Binder design against a Cercospora SnoaL-like protein

The target is a SnoaL-like domain-containing protein from Cercospora.

Target sequence: MSDQESSERLANMKKTLQALVHAYNEWNYEATKATQAEDFTFETRPLSMGREPLNGEQFKDLFINFLAPSFKDFKIEAESIIHDPESLQSVLHGFFNILTPKDHPVRLEVVMLFKFNETGEKFVKVQEFFDSKVYLESTKAMQAAAKGEE

Starting minibinder sequence: SSSSSKLYLQYLQALLFLAIIFFKDSPDKKKKFAKLYSKFEDAVEKGTFTEEDAKEIIDFLKKN

All structures and outcomes here are computed predictions, and none is an experimental measurement.

1. Problem: The starting design is the first template, the best design so far. How does it fare with K6E/L61Y, in binder helices 1 and 3? Solution: The candidate is far inferior by the score and has no reliable modelled pose. Binder Lys6 forms a salt bridge with target Glu52, which a glutamate could repel. Binder Leu61 only grazes target Ser70 and Pro101, and tyrosine adds bulk there. Either substitution could be responsible.

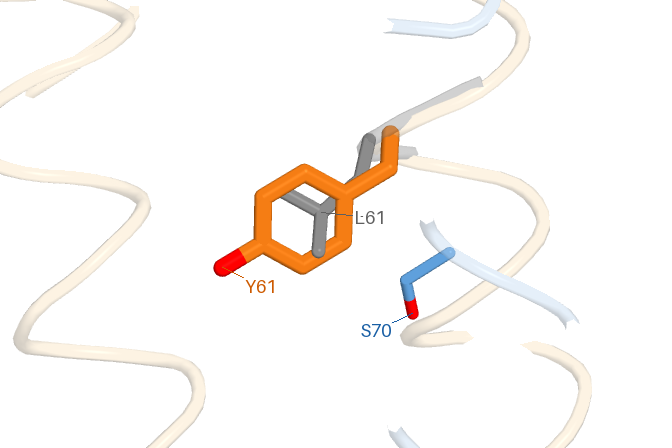
L61Y near target Ser70, with the old side chain in gray, the new one in orange and target residues in blue. Only one of the repeated predictions is pictured each time, with dashes for its possible hydrogen bonds; the text goes by what most predictions agree on, which may be fewer bonds.

2. Problem: What does F22L, in binder helix 1, do to the template? Solution: It makes the design far inferior, with no dependable placement on the target. Binder Phe22 rests against target strand residues Ile98 and Thr100. Leucine is also hydrophobic, so the loss suggests that this patch needs the size or flat shape of the ring.

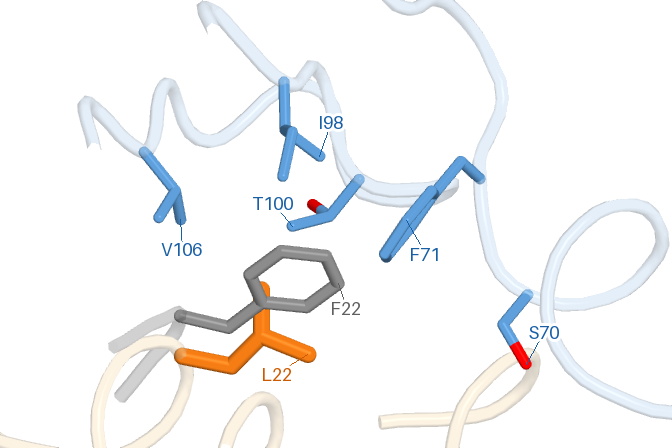
F22L with target Ser70, Phe71, Ile98, Thr100 and Val106.

3. Problem: How does I58H, in binder helix 3, compare? Solution: This candidate is superior by the score and becomes the template. Binder Ile58 contacts only target Pro69. His58 keeps that contact, adds target Phe66 and Ser70, and hydrogen-bonds to the Phe66 backbone. Binder Phe49 also gains contact with target Phe66, and binder Leu61 settles against target Ser70. A ring that can both pack and hydrogen-bond seems well suited to this helical stretch of the target.

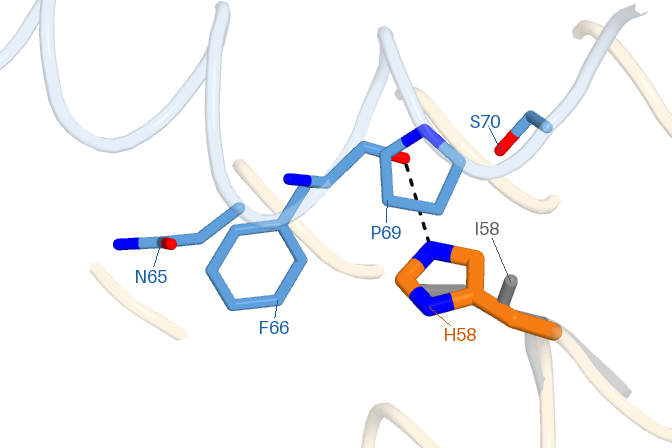
I58H with target Asn65, Phe66, Pro69 and Ser70.

4. Problem: What follows from I20S, in binder helix 1? Solution: The result is inferior to the template. Binder Ile20 lies against target Tyr135, Ser138 and Met142, whereas the small, polar serine only brushes target Val134, Tyr135 and Ser138. Binder Phe33 picks up contact with target Met142, but that apparently does not replace the lost hydrophobic packing.

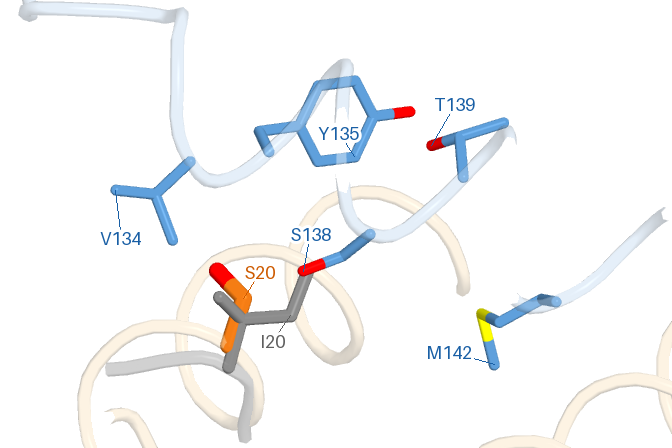
I20S with target Val134, Tyr135, Ser138, Thr139 and Met142.

5. Problem: How does the design respond to Q13H/A14L, at adjacent positions in binder helix 1? Solution: By the score it is far inferior, and its pose is uncertain. In the template, binder Gln13 hydrogen-bonds through its backbone to target Arg51, and binder Ala14 lightly touches target Arg51, Leu62 and Leu67. Leucine may crowd that space, or histidine may fit poorly beside Arg51. The pair cannot distinguish these explanations.

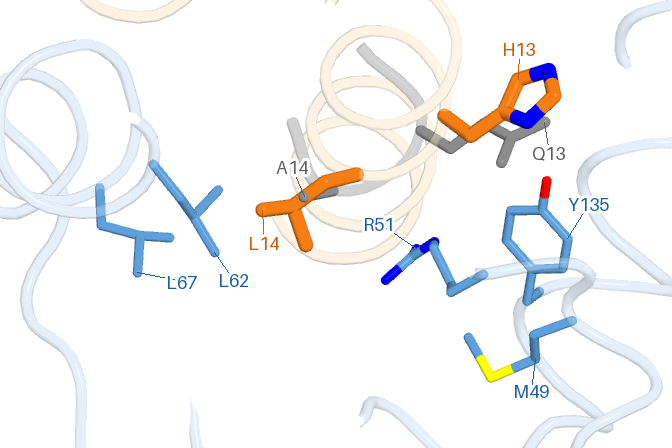
Q13H/A14L with target Met49, Arg51, Leu62, Leu67 and Tyr135.

6. Problem: Where does F17L, in binder helix 1, rank? Solution: It ranks as far inferior, and no trustworthy complex emerges. Binder Phe17 sits among target Met49, Leu108, Phe130 and Tyr135. These hydrophobic and aromatic side chains suit a phenyl ring, and leucine probably fills too little of the space between them.

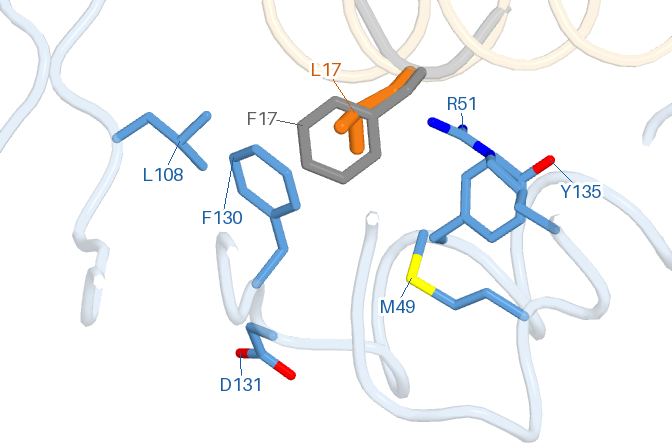
F17L with target Met49, Arg51, Leu108, Phe130, Asp131 and Tyr135.

7. Problem: What is the effect of L16Q/S38K, in binder helices 1 and 2? Solution: The pair is superior by the score, and both substitutions enter the template. Binder Leu16 contacts target Tyr135, Thr139 and Met142. Gln16 has a narrower footprint, lying against Tyr135, but adds a hydrogen bond to it. Binder Ser38 skims target Ala146, while Lys38 makes no lasting target contact. The new hydrogen bond is a plausible benefit, although neither substitution is tested alone.

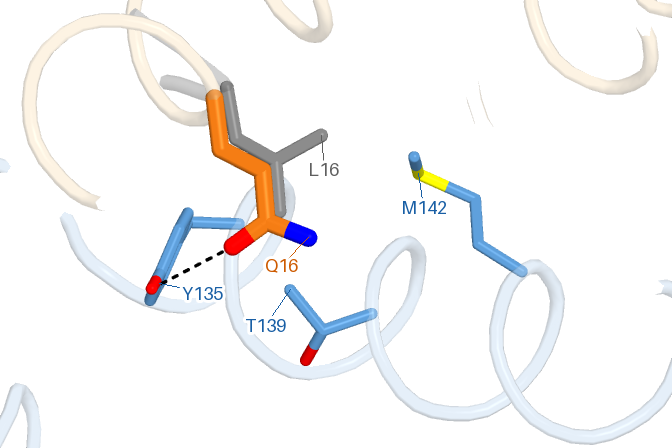
L16Q with target Tyr135, Thr139 and Met142.

8. Problem: How does Q13L/A54K, in binder helices 1 and 3, measure up? Solution: It is inferior to the template. Binder Leu13 trades the backbone hydrogen bond to target Arg51 for packing against target Thr44, Met49, Arg51 and Tyr135. Binder Lys54 reaches target Phe66 and hydrogen-bonds to the target Asn65 backbone, where Ala54 has no steady contact. However, the pose shifts. Binder Leu7 moves from target Gln58 to Asp61 and Leu62, and although binder Lys6 gains packing with target Glu52, binder Gln10 loses its packing and hydrogen bond there. The local gains may come at the cost of how helix 1 is seated.

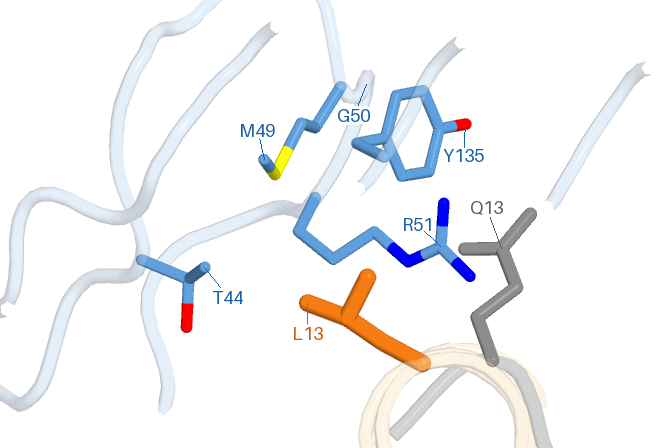
Q13L with target Thr44, Met49, Gly50, Arg51 and Tyr135.

9. Problem: What happens with Q13E/H58I, in binder helices 1 and 3? Solution: The score places this candidate as far inferior. Binder Glu13 forms a salt bridge with target Arg51 in place of the backbone hydrogen bond. Binder Ile58 retains only target Pro69, and the supporting contacts of binder Phe49 and Leu61 disappear. New contacts from binder Lys30, Lys31 and Ala54, to target Met142, Ala145 and Phe66 respectively, do not compensate. Undoing the gain of candidate 3 probably contributes, but Glu13 may also do harm.

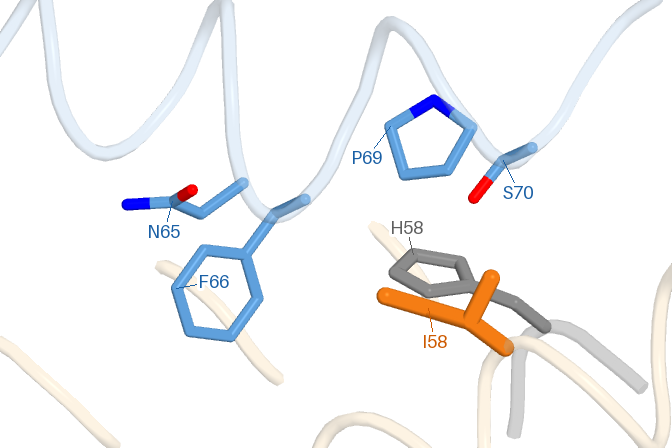
H58I with target Asn65, Phe66, Pro69 and Ser70.

10. Problem: How does Q13E/F33Y, in binder helices 1 and 2, perform? Solution: The candidate proves far inferior. Here binder Glu13 makes no salt bridge and only glances off target Met49, Arg51 and Tyr135. Binder Tyr33 contacts target Met142 just as Phe33 does. Binder Tyr11 gains target Leu54, but binder Phe17 loses target Met49. Both candidates with Glu13 fall far behind, which casts suspicion on it without isolating its effect.

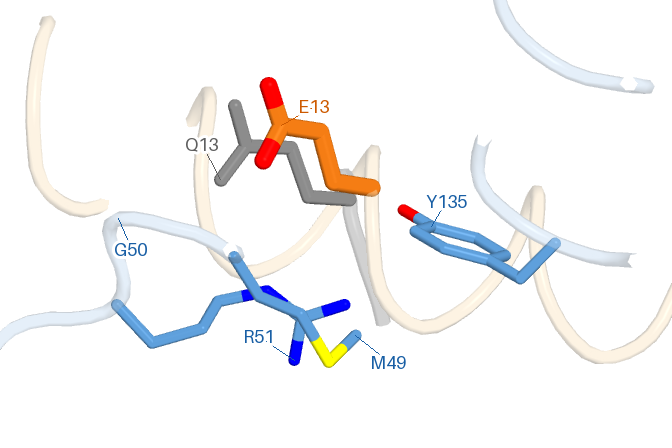
Q13E with target Met49, Gly50, Arg51 and Tyr135.

11. Problem: What does L15F, in binder helix 1, bring? Solution: The outcome is far inferior by the score, without a credible docked arrangement. Binder Leu15 rests against target Phe66. A second aromatic ring might seem a natural partner, but it may be too bulky for the space available.

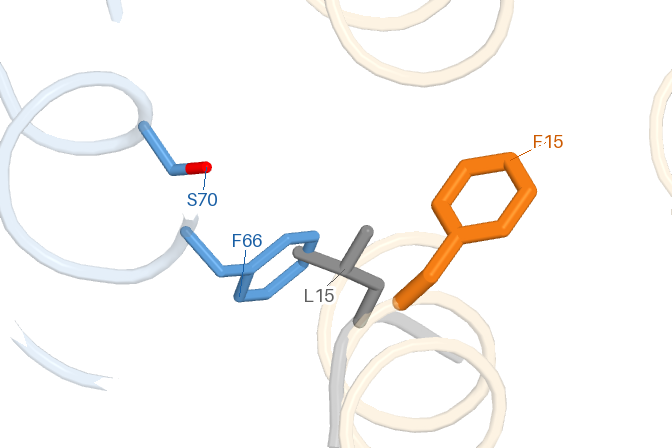
L15F with target Phe66 and Ser70.

12. Problem: And how does L15A fare at the same binder position? Solution: It too is far inferior and cannot be placed reliably. Alanine is probably too short to reproduce the contact of binder Leu15 with target Phe66. Since both a larger and a smaller side chain fare badly, this position appears to need a close fit in size.

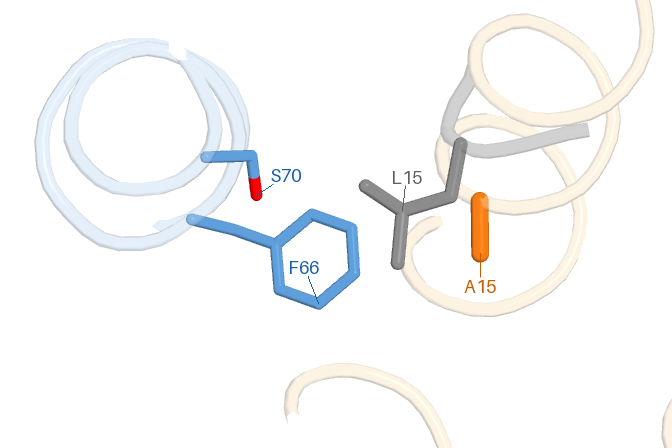
L15A with target Phe66 and Ser70.

13. Problem: What comes of Q10R/F22L, both in binder helix 1? Solution: Compared with the template, the pair is far inferior, and the pose is unresolved. Binder Gln10 lies along target Arg51 and Glu52 and hydrogen-bonds to the Glu52 backbone, while binder Phe22 covers target Ile98 and Thr100. F22L alone causes a large drop in candidate 2 and could account for this one, so little can be concluded about Arg10.

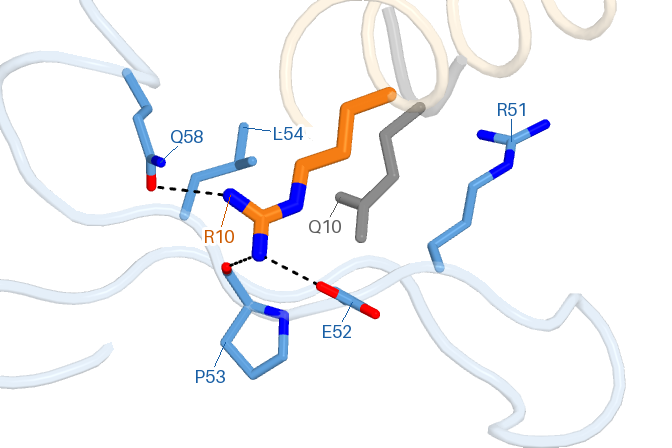
Q10R with target Arg51, Glu52, Pro53, Leu54 and Gln58.

14. Problem: How does Q16I, in binder helix 1, compare with the template? Solution: By the score, it is far inferior. Binder Ile16 still touches target Tyr135 but cannot make the glutamine's hydrogen bond, and a new contact between binder Tyr11 and target Leu54 does not make up the difference. Earlier templates manage without that bond using Leu16, so shape may matter too. Isoleucine branches close to the backbone and misses target Thr139 and Met142, which leucine reaches.

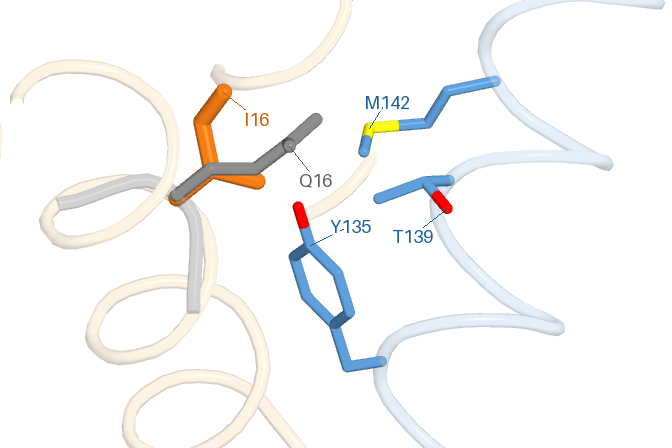
Q16I with target Tyr135, Thr139 and Met142.

15. Problem: What is the result of F17I, in binder helix 1? Solution: This substitution leaves the design far inferior. Binder Ile17 keeps target Met49 and adds Val134, but gives up Leu108, Phe130 and Tyr135. Binder Gln16 gains hydrogen bonds to target Ser138, and binder Tyr11 gains contact with target Leu54, yet these do not rescue it. Together with F17L, this suggests that the pocket needs a large aromatic ring more than hydrophobicity alone.

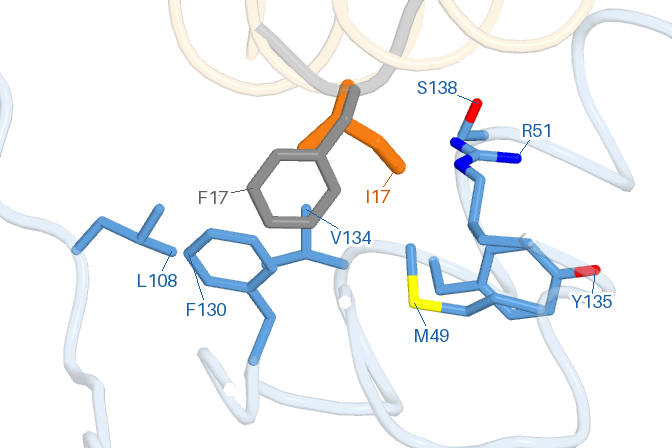
F17I with target Met49, Arg51, Leu108, Phe130, Val134, Tyr135 and Ser138.

16. Problem: How does the template take F33L/K62M, in binder helices 2 and 3? Solution: The candidate scores as far inferior, with no convincing pose. In the template, binder Phe33 contacts target Met142, and binder Lys62 contacts target Pro101. One substitution removes a ring and the other a charge, but these modest contacts do not explain so large a drop or show which is responsible.

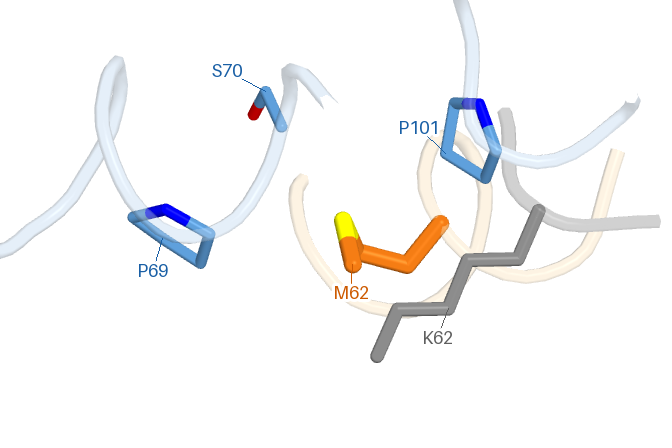
K62M with target Pro69, Ser70 and Pro101.

17. Problem: What does A34G/E51I, in binder helices 2 and 3, do? Solution: It is superior by the score, and both substitutions are kept. Binder Ala34 rests against target Met142, which Gly34 scarcely reaches. Binder Glu51 has no persistent target contact, whereas Ile51 lies against target Asn65 and Phe66, and binder Ala54 also gains contact with Phe66. Fuller hydrophobic cover of that ring is a likely benefit, though the two substitutions are not separated.

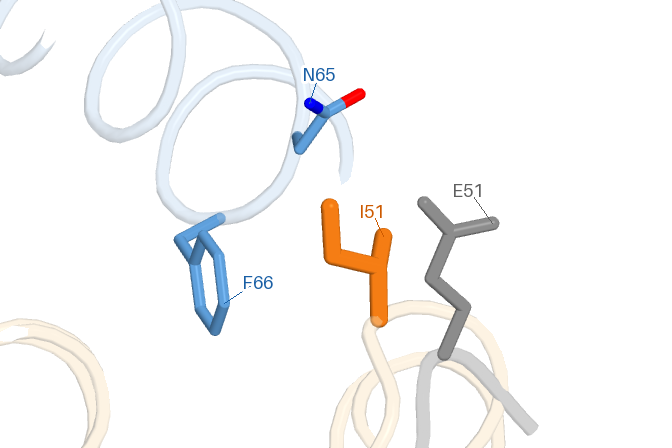
E51I with target Asn65 and Phe66.

The best design overall is candidate 17, which carries L16Q/A34G/S38K/E51I/I58H. It is far superior to the starting design by the score, and its interface is predicted with confidence.

Final sequence: SSSSSKLYLQYLQALQFLAIIFFKDSPDKKKKFGKLYKKFEDAVEKGTFTIEDAKEIHDFLKKN

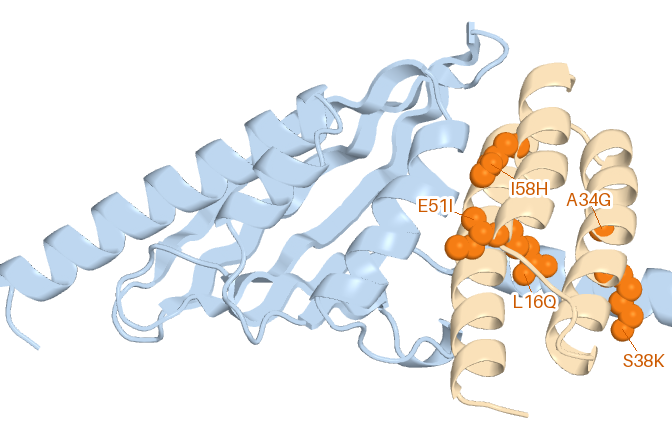
The final complex, with the target in pale blue, the binder in pale orange and side chains that differ from the start as orange spheres.

The predictions favor a binder whose first helix supplies well-fitted hydrophobic side chains. Binder position 17 wants phenylalanine among target Met49, Leu108, Phe130 and Tyr135, and position 22 wants another against target Ile98 and Thr100. Binder position 15 suits leucine beside target Phe66, and position 20 suits isoleucine against the target helix bearing Tyr135 and Met142. Target Phe66 is a hub, also met by binder Tyr11, Phe49, Ile51, Ala54 and His58.

Among polar groups, the predictions favor histidine at binder position 58, bonded to the target Phe66 backbone, and glutamine at position 16, bonded to target Tyr135. Binder Gln10 and Gln13 hold the target loop at Arg51 and Glu52 and seem worth retaining, although they are only ever replaced alongside other substitutions.

The predictions disfavor aliphatic replacements for binder Phe17 and Phe22, a much larger or smaller residue at position 15, serine at 20, and isoleucine at 16 or 58. They also caution against trusting a new salt bridge or extra packing when it comes with the loss of established contacts.